A glutamate on a helix of the target, a ferritin-like domain-containing protein from Rubellimicrobium, places a negative charge right beside a patch rich in glycine, alanine, valine and leucine. An 87-residue minibinder is designed against this site. All structures and binding outcomes described here come from computation, and none has been measured.

Target sequence: MKTLQDAFEHGLKDIYYAENALLKAMPQMAQKAESQELRAAIEQHQQETQQQVQMLEQVFRQMGKEAKGERCDGVEGLIAENQKVMSEAQAPALDAVILAGAQANEHYEITRYGTLIAWAKELGMQEAEQTLTQILQQEKQTDEKLTRIAESMVNQRAQSAA

Starting binder sequence: SSSAAAQQRAIARRFGRGSIAFALLSFFVIIAEALMAQGGDLTEADYRLVRSIYERQVERFRDDPEVRRAYDELQAEFDRAWREYQQ

In silico complex, binder last:
Amino acid sequence: MKTLQDAFEHGLKDIYYAENALLKAMPQMAQKAESQELRAAIEQHQQETQQQVQMLEQVFRQMGKEAKGERCDGVEGLIAENQKVMSEAQAPALDAVILAGAQANEHYEITRYGTLIAWAKELGMQEAEQTLTQILQQEKQTDEKLTRIAESMVNQRAQSAA
Amino acid sequence: SSSAAAQQRAIARRFGRGSIAFALLSFFVIIAEALMAQGGDLTEADYRLVRSIYERQVERFRDDPEVRRAYDELQAEFDRAWREYQQ
Repeated sequence: MKTLQDAFEHGLKDIYYAENALLKAMPQMAQKAESQELRAAIEQHQQETQQQVQMLEQVFRQMGKEAKGERCDGVEGLIAENQKVMSEAQAPALDAVILAGAQANEHYEITRYGTLIAWAKELGMQEAEQTLTQILQQEKQTDEKLTRIAESMVNQRAQSAA
Repeated sequence: SSSAAAQQRAIARRFGRGSIAFALLSFFVIIAEALMAQGGDLTEADYRLVRSIYERQVERFRDDPEVRRAYDELQAEFDRAWREYQQ
């Protein structure tokens, strides 16, 4: 990478790959979720992620570039590890595992979008900055929802254990 | 969950945002916190689950002692919590 523009373009391709990979992983997570609230949250976020892929394609168009992904080792590592842990988990831990995996994905994406937004701002790319900020806000809202679901699960388990 | 956020910020400072080490260490922190935050006592199955993640990641990062040290520190913290649940 030679310039900030090159870094931004590489990072954009990386997150585009990541969103598409996560989109493919979400159906299994939703299907394995036992809590209906957790399942619904994952299914809602799956729809949001499809929209985010389209929004990233808009950013590529604004740059006059073809929308292309480049392999994201970080997200591939997360997906593979989450799948392995889900195969090992037993109820009631399975929902905690699925929720943790979903939150880890969100935190990774929040970090990556934060970097891209800072670079877009430095490059003066106002439309890209706005679009990426919308995506970031959705990821933060999903993270907050997952936290609330985690708190609900804690209350339910504490009542059952008593 | 506030403890997990602090750990993740520390990991980000050590390993850089967007790295696979940051991603996988963050996953480990979040899953350990989620299991501890479930409201019941940690089970032996919960402990083995966390231990299996640790063992896989230490092997994955066998050539990166700083990442391995981070996993060792996090596992030691979880081991302390496990011992407390055994009382």

Binder helix 2 lays I20, A23, L24, F27, I30, I31, A34 and L35 along the patch. From binder helix 3, S52, R56 and Q57 make polar contacts with that glutamate, target E81, or the nearby E88. Each candidate is made from the best design so far, called the parent, and is compared with it. Mutations always refer to the binder.

## Candidate 1: F27L

For the F27L variant, predicted binding to the target improves. In the middle of helix 2, phenylalanine contacts target L78, E81, N82, V85, A100, G101 and A104. Leucine keeps only L78, E81, N82 and A104, while binder I31 trades target V97 for V85 and binder L24 leaves target L78. A smaller side chain may seat more easily here, despite touching less. F27L is carried forward.

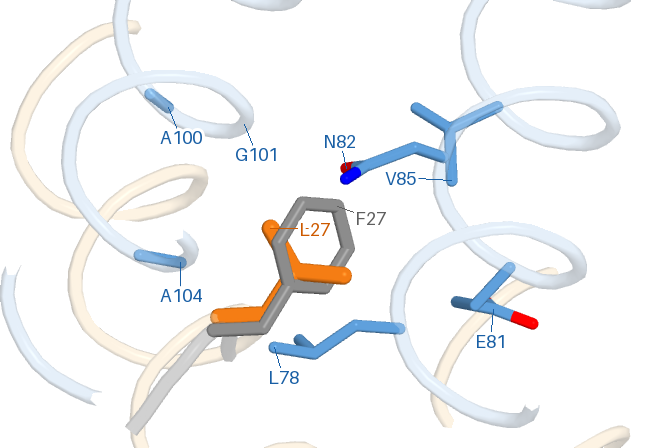
F27L, with the old side chain in gray, the new one in orange, and target residues including L78, E81, N82 and A104 in blue. Only one of the repeated predictions is pictured each time, with dashes for its possible hydrogen bonds; the text counts only contacts that most of the models share.

## Candidate 2: S26R

Consider S26R, which is predicted to worsen binding greatly. S26, on helix 2, has no stable contact with the target, and the arginine variant cannot be placed reliably. A long, charged side chain may be hard to accommodate in this parent, but no contacts are available to confirm that. The parent stays.

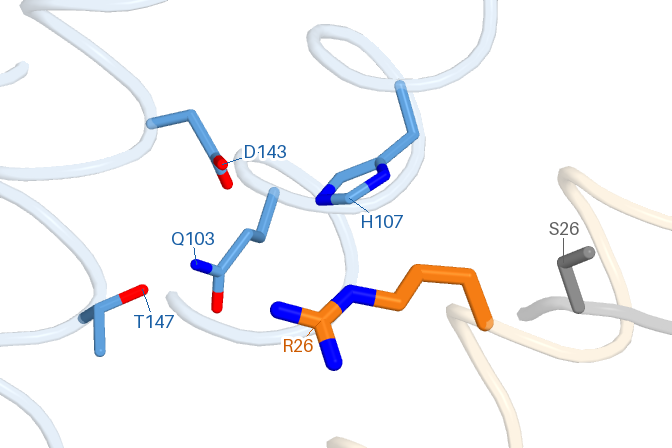
S26R beside target Q103, H107, D143 and T147.

## Candidate 3: L35F

Note on L35F: modelled binding goes down sharply. Leucine, late in helix 2, rests against target A93, and phenylalanine does the same. The rigid aromatic ring may fit this spot less well, although the contacts do not explain the loss. L35 is retained.

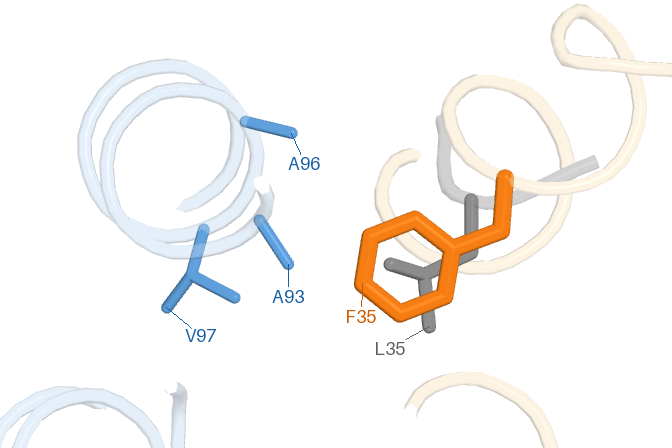
L35F with target A93, A96 and V97.

## Candidate 4: R17Q+L24I+A34S

For the R17Q+L24I+A34S variant, binding is expected to deteriorate severely. In the parent, loop residue R17 lies against target T111, and on helix 2, L24 meets target E81 and A34 grazes target A96. The variant has no dependable docked arrangement. Isoleucine and serine both favor helices less than the residues they replace, which could matter, but no single mutation can be blamed. None is kept.

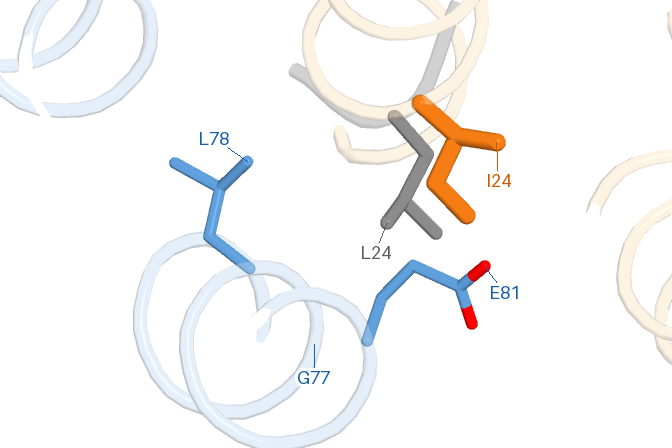
L24I near target G77, L78 and E81, with the variant overlaid on the parent's pose.

## Candidate 5: Q8L+L27M

Consider Q8L+L27M, which greatly weakens computed binding. Q8, on helix 1, hydrogen-bonds to target H107; leucine cannot do so and makes no lasting contact. At binder position 27, methionine keeps target E81 and N82 but exchanges L78 and A104 for A100 and G101. Binder I20 moves from target D73 to Y108, and binder I30 and I31 lose target A104 and V85, respectively. Binder R56 also comes close to the similarly charged target K84. The lost hydrogen bond and this repulsion are both plausible costs. The parent is unchanged.

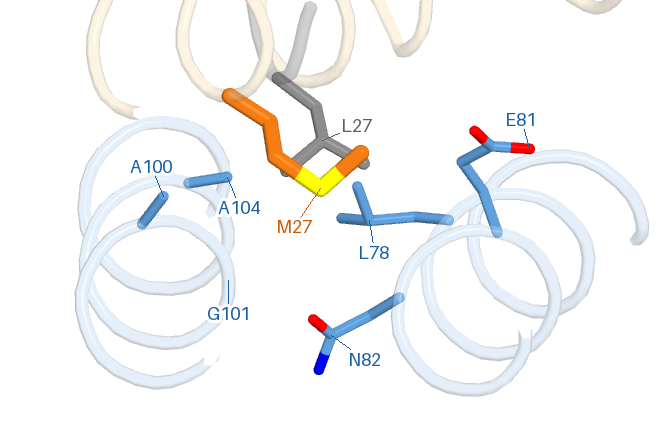
L27M among target L78, E81, N82, A100, G101 and A104.

## Candidate 6: R17E+L27M+L42M

Note on R17E+L27M+L42M: predicted binding goes up. R17 lies against target T111, whereas E17 only brushes T111 and H107. Loop position 42 has no steady target contact before or after. M27, I20, I30 and I31 change partners as in candidate 5, but now binder F22 also reaches target H107 and binder L24 regains target L78.

Methionine makes the same contacts in both candidates, so their opposite outcomes probably arise from keeping Q8 or from the loop mutations. All three mutations pass into the new parent.

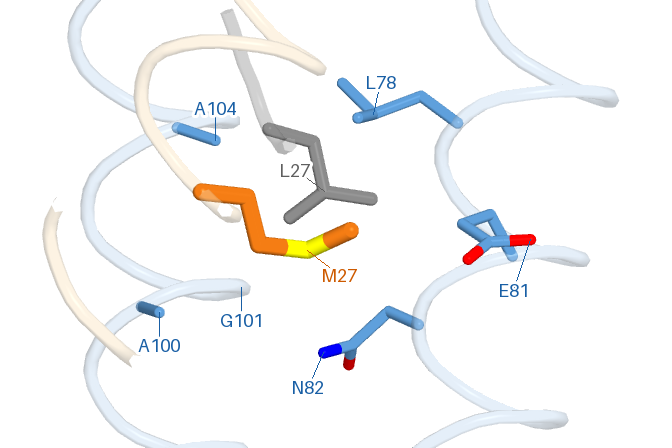
L27M with target residues including E81, N82, A100 and G101.

## Candidate 7: S26R+F28Y+E33D

For the S26R+F28Y+E33D variant, modelled binding deteriorates. S26 only skims target H107. Arginine lies against it, hydrogen-bonds to it and to the backbone of target Q103, and forms a salt bridge with target D143. Positions 28 and 33, also on helix 2, engage the target in neither design. The contacts therefore leave the decline unexplained, though aspartate's low helix propensity may contribute. The candidate is dropped.

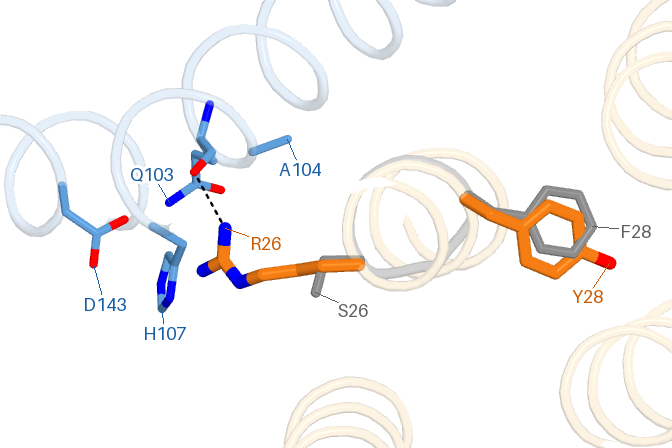
S26R and F28Y with target Q103, A104, H107 and D143.

## Candidate 8: I20L+S26R+M36R

Consider I20L+S26R+M36R, which is expected to bind far more weakly. Early in helix 2 of the parent, I20 contacts target G74 and Y108. Farther along, S26 lightly touches target H107, and M36 has no regular target partner. The variant's placement is uncertain, so contacts cannot apportion the loss. The parent stands.

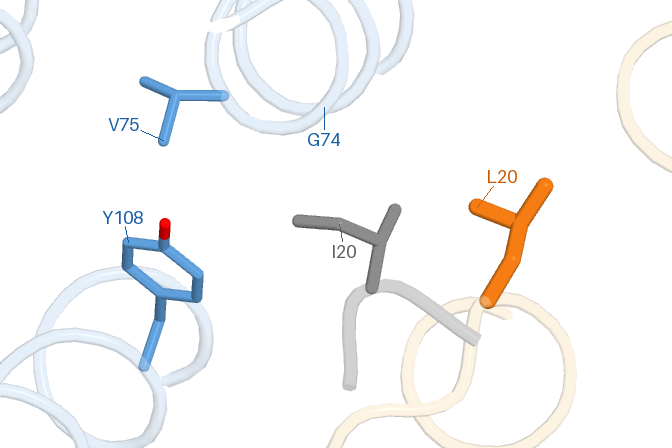
I20L near target G74, V75 and Y108, with the variant superimposed on the parent's pose.

## Candidate 9: I20L

Note on I20L: computed binding falls steeply. Isoleucine sits against target G74 and Y108, whereas leucine yields no trustworthy complex. The two are equal in size and similarly nonpolar but branch at different carbons, which suggests that shape matters here. The parent keeps I20.

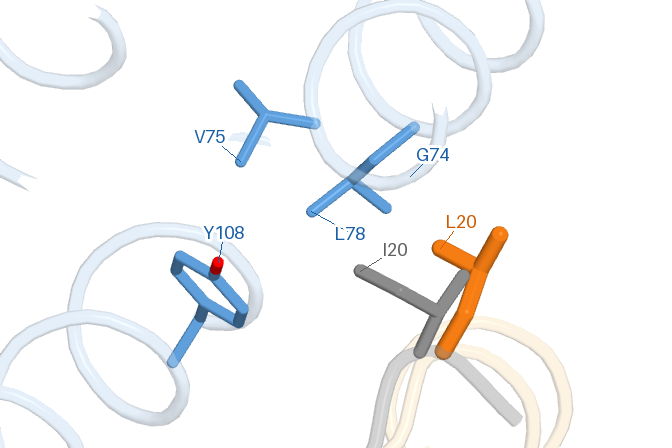
I20L overlaid on the parent's pose, beside target G74, V75, L78 and Y108.

## Candidate 10: I20L+A21P

For the I20L+A21P variant, predicted binding deteriorates greatly. L20 keeps target G74 but loses Y108, and neither residue at binder position 21 makes a steady contact. The binder shifts, parting F22 from target H107, L24 from target L78 and M27 from target A100. Proline may reshape the start of helix 2, but I20L alone is already very costly in this parent. Neither mutation is adopted.

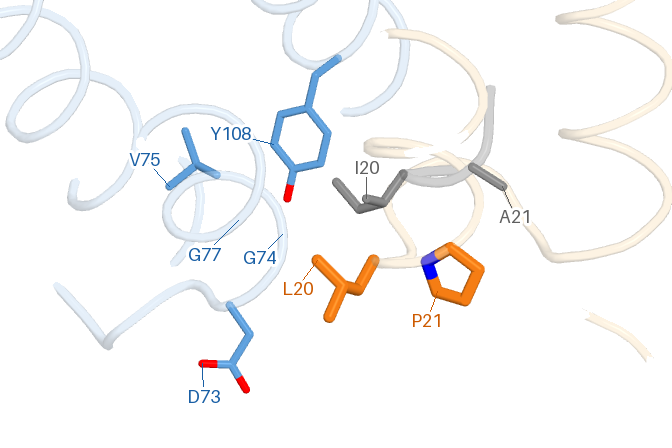
I20L and A21P with target D73, G74, V75, G77 and Y108.

## Candidate 11: L25F+M27L+R60A

Consider L25F+M27L+R60A, which makes modelled binding much worse. In the parent, L25 on helix 2 has no consistent target contact, M27 meets target E81, N82, A100 and G101, and R60 on helix 3 forms a salt bridge with target E81. No reliable pose emerges for the variant. Alanine cannot supply that salt bridge, a possible cost that is not tested alone. The parent remains.

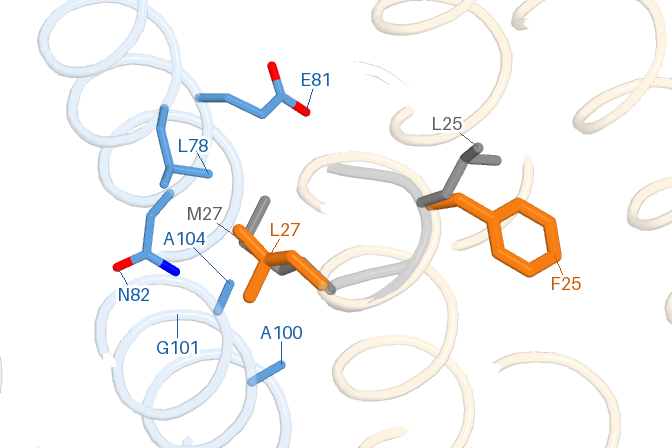
M27L and L25F overlaid on the parent's pose, with target residues including L78, E81, N82 and A100.

## Candidate 12: I20L+M36R

Note on I20L+M36R: expected binding goes down. L20 again holds target G74 without Y108, and binder L49 on helix 3 loses target V85. Neither methionine nor arginine at position 36 engages the target steadily. The decline is milder than for I20L alone, for reasons the contacts do not reveal. The pair is set aside.

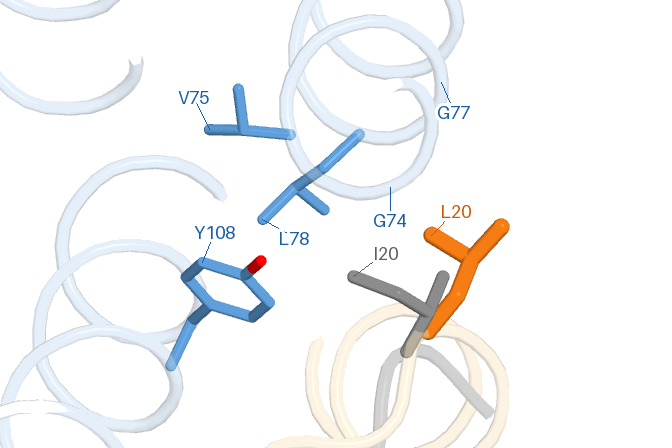
I20L with target G74, V75, G77, L78 and Y108.

## Candidate 13: S26R

For the S26R variant of the current parent, computed binding deteriorates sharply. Serine makes only glancing contact with target H107, and with arginine the binder cannot be docked with confidence. As in candidate 2, the mutation is unfavorable alone, with no contacts to show why. The parent keeps S26.

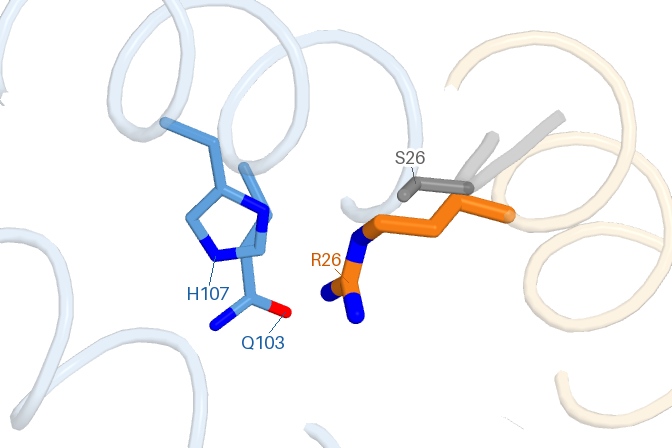
S26R near target Q103 and H107, with the variant superimposed on the parent's pose.

## Candidate 14: I20L+S26R

Consider I20L+S26R, which is predicted to improve binding. L20 keeps target G74 and exchanges Y108 for G77 and L78. R26 rests against target H107 and hydrogen-bonds to it, where serine hardly reaches. Binder M27 adds target L78, while binder F22 and I30 give up target H107 and Q103, respectively.

Each mutation alone is strongly unfavorable in this same parent, so the gain belongs to the pair. Together they may let helix 2 settle into a fit that neither supports separately. Candidate 8 differs only by M36R, which evidently undoes the benefit. I20L+S26R is carried forward.

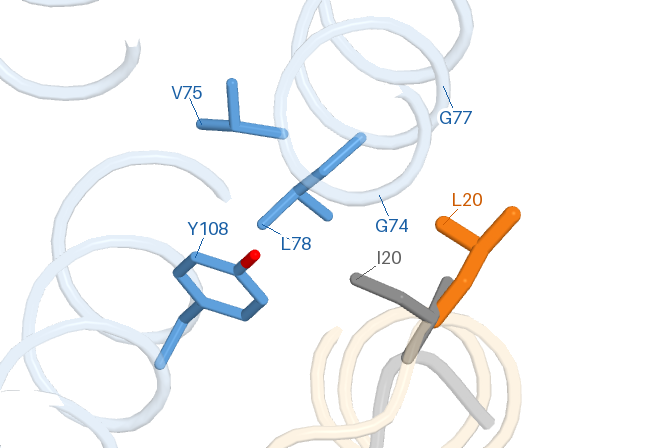
I20L among target G74, V75, G77, L78 and Y108.

## Candidate 15: M27L+Q38W+S52D

Note on M27L+Q38W+S52D: modelled binding drops a long way. The parent's M27 spans target L78, E81, N82, A100 and G101, its Q38 at the end of helix 2 leans on target R157, and its S52 on helix 3 hydrogen-bonds to target E88. The variant has no well-defined placement. Aspartate could repel E88 and tryptophan could be too bulky, but the effects cannot be separated. All three are discarded.

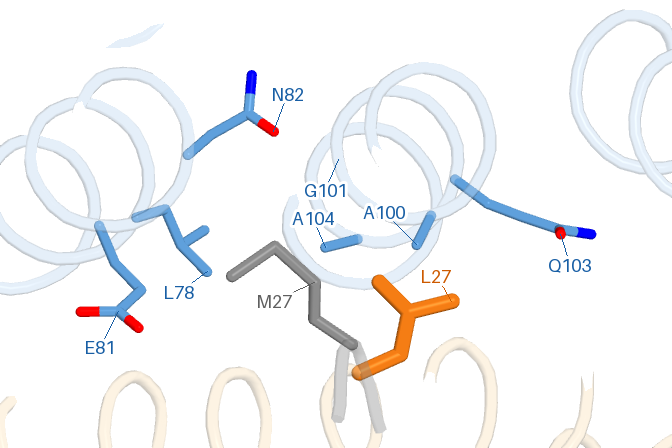
M27L with target L78, E81, N82, A100, G101, Q103 and A104.

## Candidate 16: L20F

For the L20F variant, binding is predicted to deteriorate severely. Leucine fits against target G74, G77 and L78, whereas phenylalanine leaves the complex poorly defined. Glycines let a side chain approach the target backbone closely, and a larger, rigid ring may not suit that close fit. L20 stays.

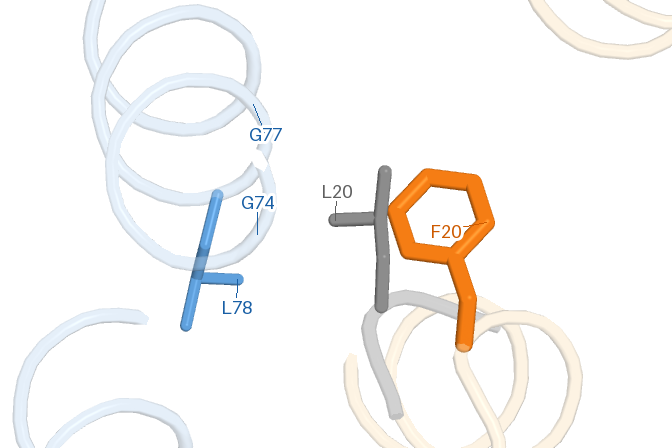
L20F overlaid on the parent's pose, beside target G74, G77 and L78.

## Candidate 17: M27R+L35A+R60Q

Consider M27R+L35A+R60Q, which greatly worsens computed binding. In the parent, M27 occupies the center of the patch, L35 covers target A93 and R60 pairs with target E81. The variant cannot be positioned reliably. Burying a charge, shortening a nonpolar side chain and removing a salt bridge could each contribute. The parent is retained.

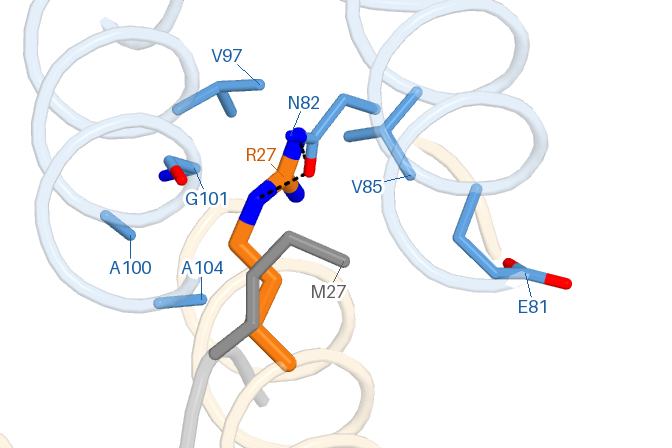
M27R with target E81, N82, V85, V97, A100, G101 and A104.

## Resulting design

The best design is candidate 14, which carries R17E+I20L+S26R+F27M+L42M relative to the start. It is predicted to bind far better than the starting design, and its interface is modelled with confidence.

Final binder sequence: SSSAAAQQRAIARRFGEGSLAFALLRMFVIIAEALMAQGGDMTEADYRLVRSIYERQVERFRDDPEVRRAYDELQAEFDRAWREYQQ

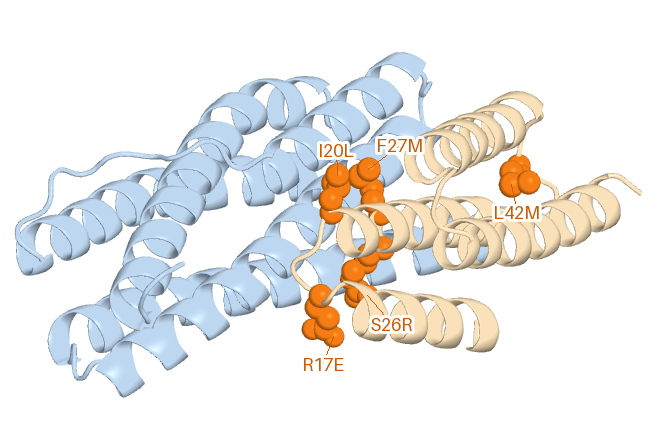
The final complex, with the target in pale blue, the binder in pale orange and side chains that differ from the start as orange spheres.

## What the target wants from a binder

The predictions favor a helix with an aliphatic face over the target's glycine- and alanine-rich patch. Binder L20, A23, L24 and M27 gather around target L78, binder I30 and I31 cover target A100, and binder L35 meets target A93. At central position 27, leucine is preferred to phenylalanine, and methionine serves in the best design, though it is never tested alone. At the edge, R26 hydrogen-bonds to target H107, but it and L20 are favored only as a pair.

On helix 3, the favored design combines packing with polar complementarity. Binder L49 and I53 cover target V85, and binder R56 and R60 form salt bridges with target E81. R56 also pairs with target E88, while binder Q57 and S52 hydrogen-bond to E81 and E88, respectively. Positions 52 and 60 are changed only alongside other mutations, so their individual importance is inferred.

The predictions disfavor phenylalanine at binder positions 20, 27 and 35, and M36R on top of the L20 and R26 pair. More tentatively, they argue against a charge at position 27, a proline early in helix 2, and an acidic side chain facing target E88.